# A minibinder against ribosomal protein uL29

The target was uL29 from Chloroflexota, a protein of the large ribosomal subunit. The site lay on its helices, where many arginines surround a few uncharged side chains. Every structure and outcome described here was computed, and none was measured.

Target sequence: MAEMDDLRGLSDPDLADELENSQRALMNLRFRSATMQLSDAHAIRKARRRIARIYTIMRERELALATQ

Starting binder, 93 residues: ETLEERAGENLTPSEQMALELLQEPALKEAREQAIKAPGGTYELLMVIVRPIVIALLKEKGIDLDPDSDELWEIVFDVADDIEEAKEKAAAAQ

Here is the predicted structure of the unmutated complex.
């Protein structure tokens, strides 16, 4: 089951909350990367990818409204 | 390391496809523009890259569901390579 299906099921407010939570998680990961030996590139990459999926849905919804 | 630098290594299928697509003029142009304007976010880069990847795959006869994880893995591998190129360009200046 695709991750996009789960995210598309969120309302606009819930999607905005998920975006904020994901951005906070990414910021925390970057801060911890500065204090740790090994790069946590996989965790950072995963967080960026989730944020990118959320933005894609939000932009699609914006464009759908703009063309109405 | 960029995908071009890693081409002789064990690349995943999505990474191999991403490397091939990055030879196309549309993605070379997107990559060049991202390097020139490094202030753009990874998420906004994705907005540009994803439609190009979908179109290029269709030209190759590959019609993936735009929401599938298979399509997204290719898109992410392309975007990750462009981000690496941006970082390398910034470090060299």
């Amino acid at each position: 089951m695709a991750e996009m299906d789960d995210l598309r099921g969120l309302s606009d407010p819930d999607l905005a909350d998920e975006l904020e939570n994901s951005q906070r998680a990414l910021m925390n990961l970057r801060f911890r990367s500065a204090t740790m030996q090994l790069s946590d590139a996989h965790a950072i990459r995963k967080a960026r990818r989730r944020i990118a999926r959320i933005y894609t849905i939000m932009r699609e919804r914006e464009l759908a409204l703009a063309t109405q | 390391e960029t995908l071009e630098e890693r081409a002789g290594e064990n690349l995943t299928p999505s990474e191999q496809m991403a490397l091939e697509l990055l030879q196309e003029p549309a993605l070379k142009e997107a990559r060049e523009q991202a390097i020139k304007a490094p202030g753009g976010t990874y998420e906004l880069l994705m907005v540009i890259v994803r439609p190009i990847v979908i179109a290029l795959l269709k030209e190759k006869g590959i019609d993936l569901d735009p929401d599938s994880d298979e399509l997204w893995e290719i898109v992410f591998d392309v975007a990750d390579d462009i981000e690496e190129a941006k970082e390398k360009a910034a470090a060299a200046q």

At the outset, the binder's helix 4 lay against target R48, I51, A52 and Y55. Helix 5 offered carboxylates to target R45, R49 and R53, alongside the binder's aromatic W72 and F76. Each round mutated the template, meaning the best binder so far.

## Helix 5 and its surroundings

Round 1 combined A30V, R31K, G40L and F76L, and was expected to hurt binding badly. The variant could not be placed reliably on the target. Only F76 had made steady contact, resting against target R49 and R53. Leucine may have covered these less well, but replacing a loop glycine could also have strained the binder.

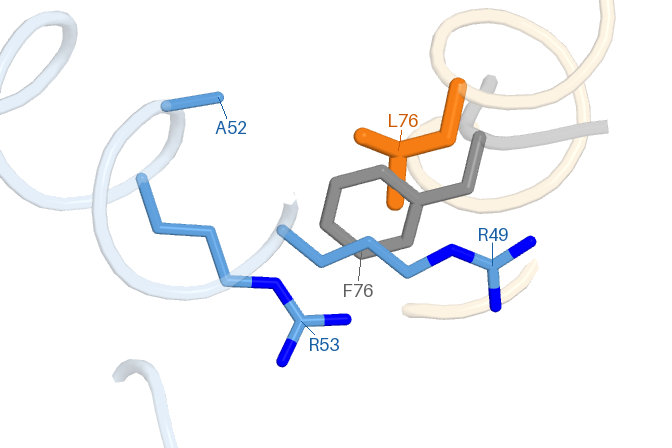
F76L near target R49, A52 and R53, with the old side chain gray, the new one orange and target residues blue. In every panel, a dashed line is a polar contact in that particular model; only those that persist from model to model count as bonds in the text.

In round 2, W72Y with E73Q was also expected to hurt severely. No dependable complex emerged. W72 had spanned target M4, R53 and T56, while E73 had formed a salt bridge with target R49. A smaller ring and a neutral amide plausibly weakened packing and charge pairing together.

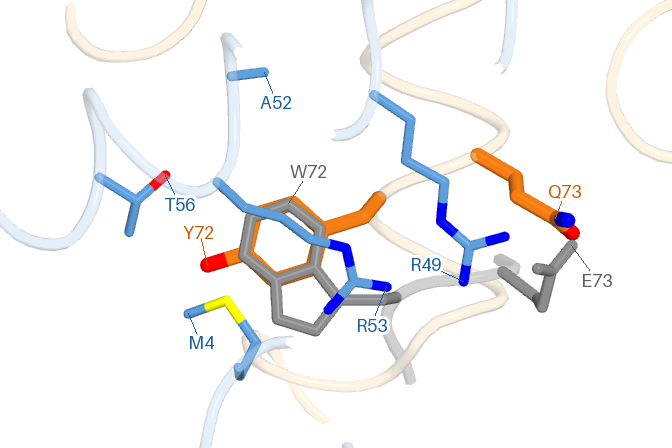
W72Y and E73Q with target M4, R49, R53 and T56.

Round 3 brought E43I, D67E, D69E and E83H, which were expected to hurt. The binder's placement became uncertain. E43 had lain against target I51, A52 and Y55, and E83 had only grazed target R48. D67 and D69 had paired with target R8 and R53, respectively. Glutamate keeps their charge but reaches farther, which may have mattered.

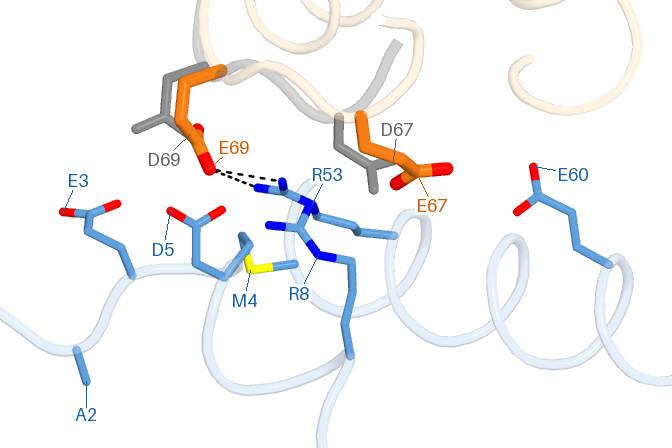
D67E and D69E near target M4, D5, R8 and R53.

The D77N and D80S mutations of round 4 were expected to hurt greatly. Both aspartates had formed salt bridges with target R45 and R49, and with neutral replacements no convincing binding mode remained. This arginine patch appeared to need negative charge opposite it.

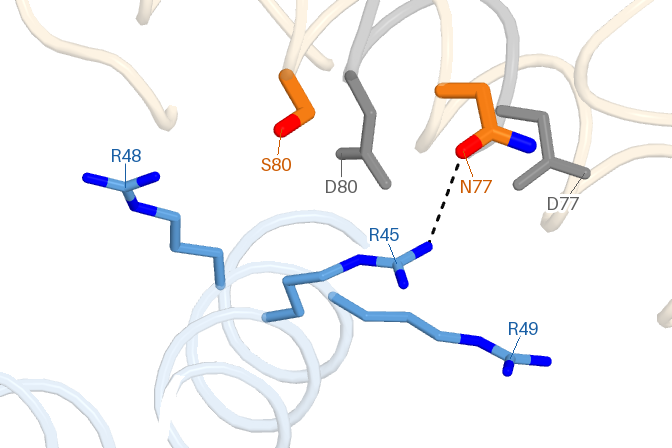
D77N and D80S facing target R45, R48 and R49.

Round 5 paired V47G with E73L and was expected to hurt badly. The complex was again poorly defined. Leucine could not replace the salt bridge from E73 to target R49. V47 had merely brushed target R59, but glycine there may have destabilized helix 4.

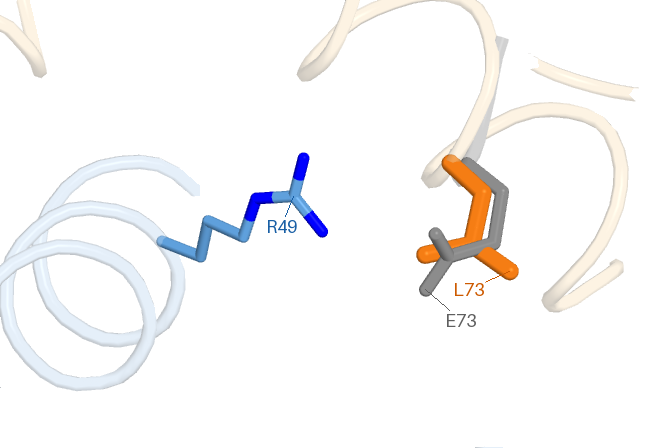
E73L beside target R49, overlaid on the template's pose.

## Around target R45 and R48

Round 6 introduced A55R and F76Q, which were expected to help. Binder position 55 made no steady contact before or after. Where F76 had leaned on target R49 and R53, Q76 lay against target R45 and hydrogen-bonded to its backbone and to R49. An amide can both donate and accept hydrogen bonds, making Q76 the likelier contributor.

The binder also shifted. E43 gained a salt bridge with target R48 and L44 met target Y55, while some packing on target A2, R8 and T56 was lost. Both mutations entered the template.

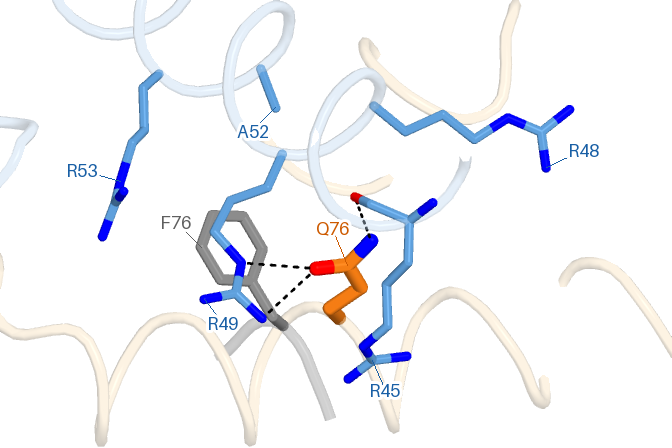
F76Q among target R45, R48, R49 and R53.

E43R and D77Y, in round 7, were expected to hurt severely. The model found no trustworthy arrangement. E43 had paired with target R48, and D77 with target R45. The mutations removed both acids and brought a positive charge to an already positive surface.

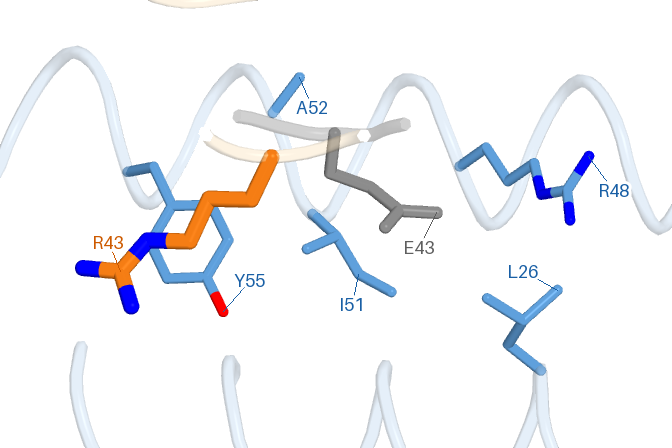
E43R near target R48, I51 and Y55, overlaid on the template's pose.

For round 8, Y42Q with I48D was expected to help. Q42 kept the tyrosine's packing against target R48 and added a hydrogen bond to it. Binder I48 had lacked a steady partner, whereas D48 formed a salt bridge with target R59. Either polar contact could explain the gain, and both mutations were kept.

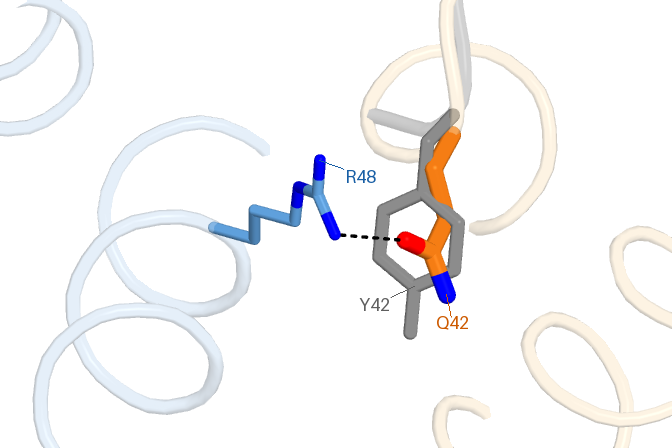
Y42Q beside target R48.

Round 9 tried D48N and Q76W, a pair expected to hurt greatly. No reliable complex was obtained. Asparagine lacked the charge that had paired with target R59, and the bulky tryptophan probably could not reproduce the hydrogen bonds from Q76 to target R45 and R49.

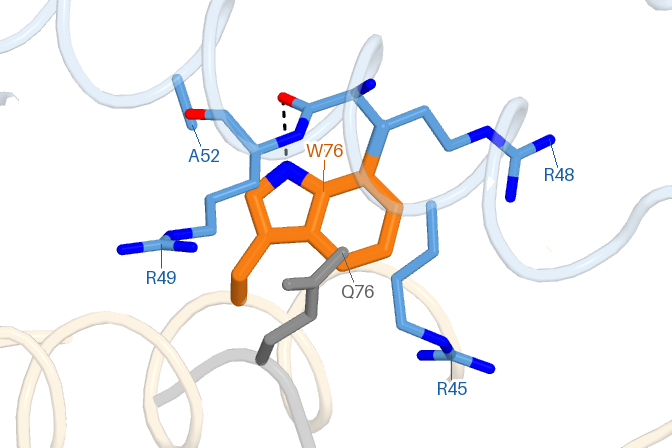
Q76W with target R45, R48 and R49.

## Near target R53, Y55 and R59

V47D and D69Y made up round 10 and were expected to hurt badly. The binder had no well-defined placement. V47 had been resting on target A52 and R59, and aspartate may have been poorly suited beside the alanine's methyl group. Tyrosine meanwhile gave up the charge with which D69 had engaged target R53.

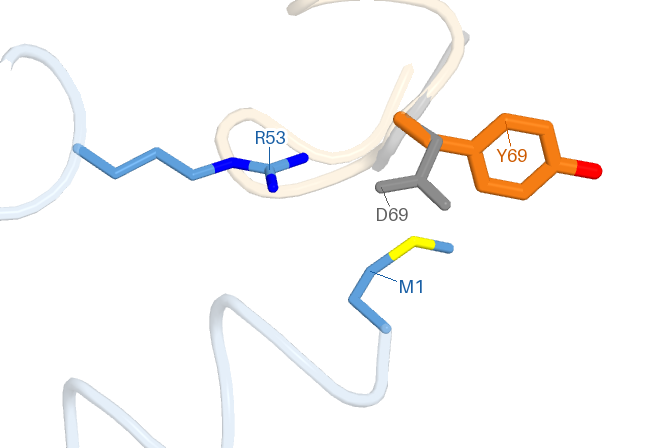
D69Y near target M1 and R53, overlaid on the template's pose.

In round 11, R6K, A37E, L44Q and E83W together were expected to help. L44 had packed against target Y55, whereas Q44 only skimmed target Y55 and R59. The other mutated positions had no steady contacts before or after. Binder M46 gained packing on target R49, but E43 left target A52, V47 left target R59, and R50 lost its salt bridge with target E60. These contacts did not explain the gain. All four mutations were carried forward.

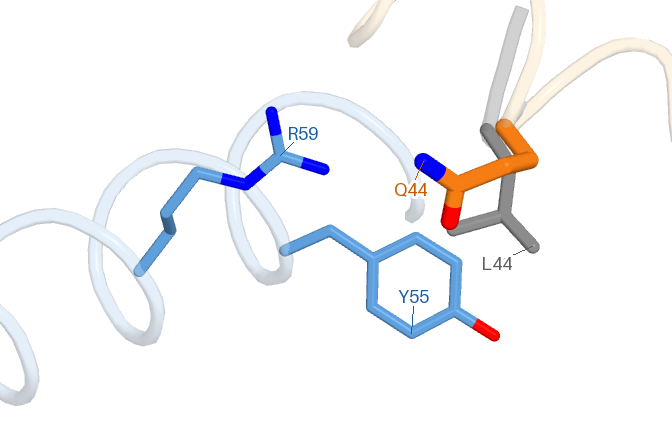
L44Q beside target Y55 and R59.

## Facing target R45, R48 and R49

Round 12, D69S with Q76E, was expected to hurt severely. E76 replaced the glutamine's hydrogen bonds with salt bridges to target R45 and R49, while S69 lost hold of target R53. The bridge from E43 to target R48 disappeared, as did the packing of M46 and W72 on target R49. Added charge pairing in one place evidently did not compensate, perhaps partly because glutamate cannot donate a hydrogen bond to backbone.

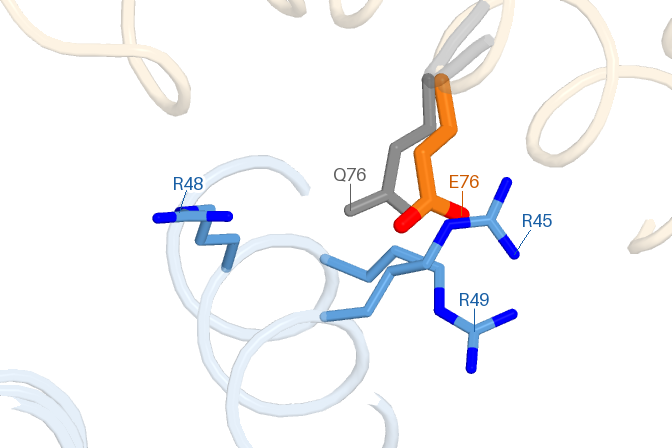
Q76E facing target R45, R48 and R49.

E43N and Q76Y followed in round 13 and were expected to hurt greatly. N43 still lay against target R48, I51 and Y55, but without the salt bridge. Y76 rested on target R45 and R48 without the glutamine's hydrogen bonds, and D80 lost its pairing with target R45. Packing alone seemed a poor substitute for polar contacts.

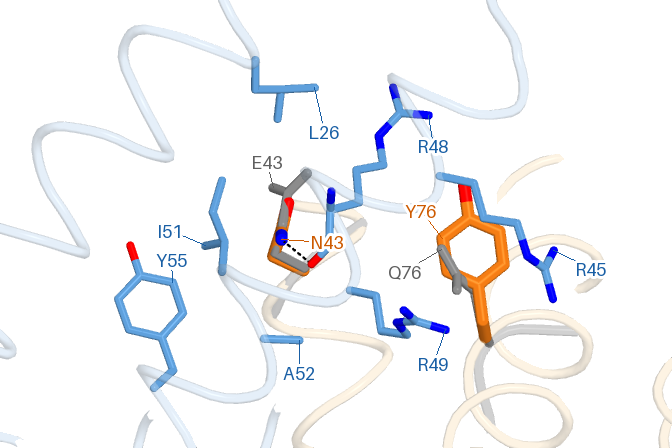
E43N and Q76Y with target R45, R48, I51 and Y55.

Round 14 applied Q42Y, Q76F, D80E and W83E, and was expected to hurt badly. The restored aromatics packed as they had originally, Y42 on target R48 and F76 on target R49 and R53, without the glutamines' hydrogen bonds. E80 paired with target R49 in place of R45, and position 83 remained free of steady contact. E43 lost its salt bridge, while M46 and W72 left target R49. The result was consistent with a preference for the amides, though it isolated neither.

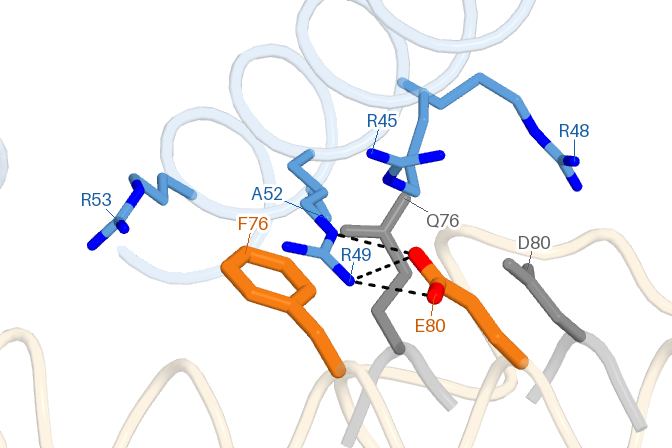
Q76F and D80E near target R45, R49 and R53.

The E43G and D80N pair of round 15 was expected to hurt severely. The predicted complex was unreliable. Glycine removed a side chain that had covered target I51 and Y55 and paired with R48, while asparagine removed a charge opposite target R45.

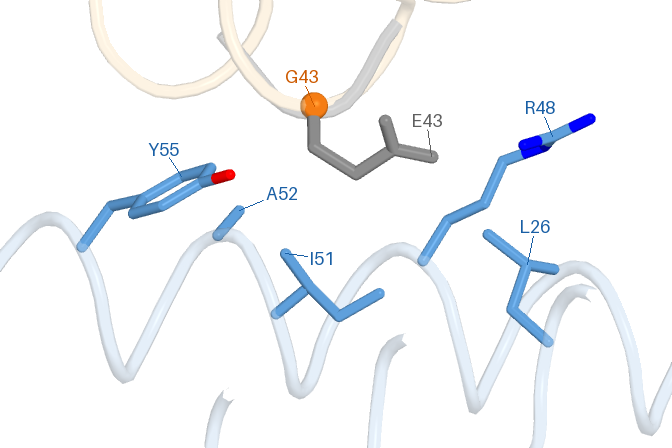
E43G near target R48, I51 and Y55, overlaid on the template's pose.

## Outside the contact surface

Round 16 made L27M and A89R, which were expected to make little difference. Neither position, in helices 3 and 5 respectively, steadily touched the target before or after. The template was unchanged.

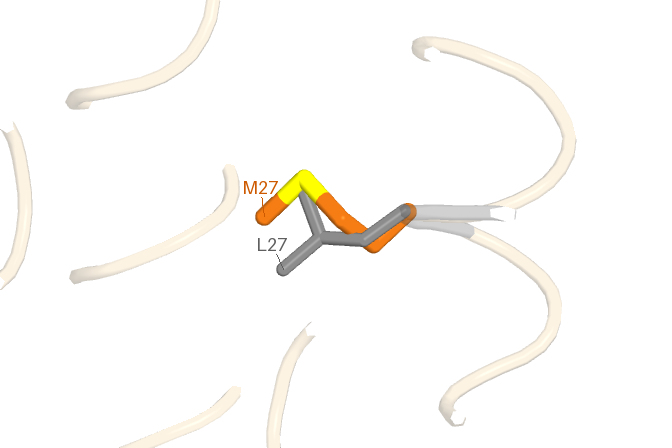
L27M, with no target residue close enough to be drawn.

## Across helices 4 and 5

In round 17, E43K and E73K were expected to hurt greatly. K43 kept the packing on target R48, I51 and Y55, and K73 rested on target R49. However, the glutamates' salt bridges to target R45, R48 and R49 were gone, and W72 left target R49. Lysine apparently fitted the space while carrying an unfavorable charge.

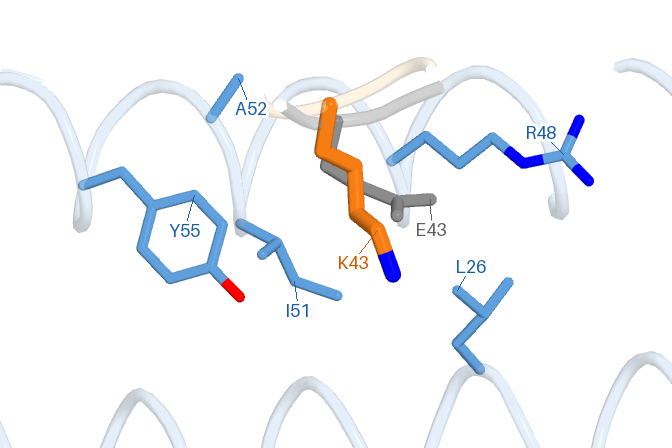
E43K among target R48, I51 and Y55.

Round 18 combined Q44K, M46Y, V47L and Q76A, and was expected to hurt badly. K44 made no steady contact. Y46 kept the methionine's contacts with target R49 and A52 but lost R48, and L47 moved from target A52 toward T56 while staying on Y55. A76 touched target R49 but had no side-chain group for hydrogen bonding. E43 traded target R48 for R30, and W72 left target R49. Larger helix 4 residues and the missing amide may both have contributed.

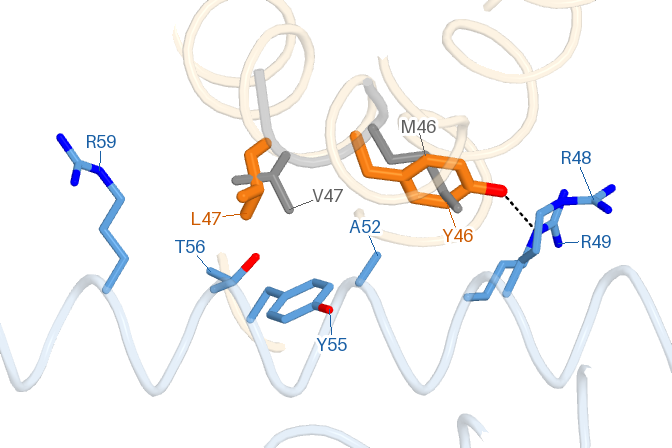
M46Y and V47L with target R48, R49, A52, Y55 and T56.

## What the target favored

The best design came from round 11 and carried R6K, A37E, Y42Q, L44Q, I48D, A55R, F76Q and E83W. Its interface was modelled with confidence, and it was predicted to bind far better than the starting design.

Final binder: ETLEEKAGENLTPSEQMALELLQEPALKEAREQAIKEPGGTQEQLMVDVRPIVIRLLKEKGIDLDPDSDELWEIVQDVADDIWEAKEKAAAAQ

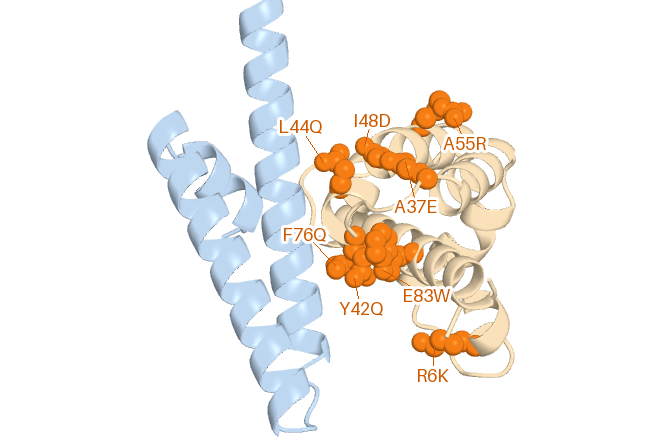
The whole final complex, with the target pale blue, the binder pale orange and side chains that differ from the start as orange spheres.

Because mutations always came in groups, the preferences at single positions remained inferences. The predictions favored acids opposite the target's arginines: binder E43 at R48, D48 at R59, D67 at R8, D69 at R53, E73 at R45 and R49, and D77 and D80 at R45. They also favored glutamine at binder positions 42 and 76, hydrogen-bonding to target R48 and to the R45 backbone and R49, respectively. Nonpolar packing came from binder M46 and V47 around target A52, and from W72 across target M4, R49, A52, R53 and T56.

The changes to avoid, by these predictions, were neutralizing or reversing the interface acids, placing glycine in helix 4, and shrinking W72. The same went for enlarging M46 and V47 together, or exchanging Q76 for an aromatic residue, alanine or even glutamate.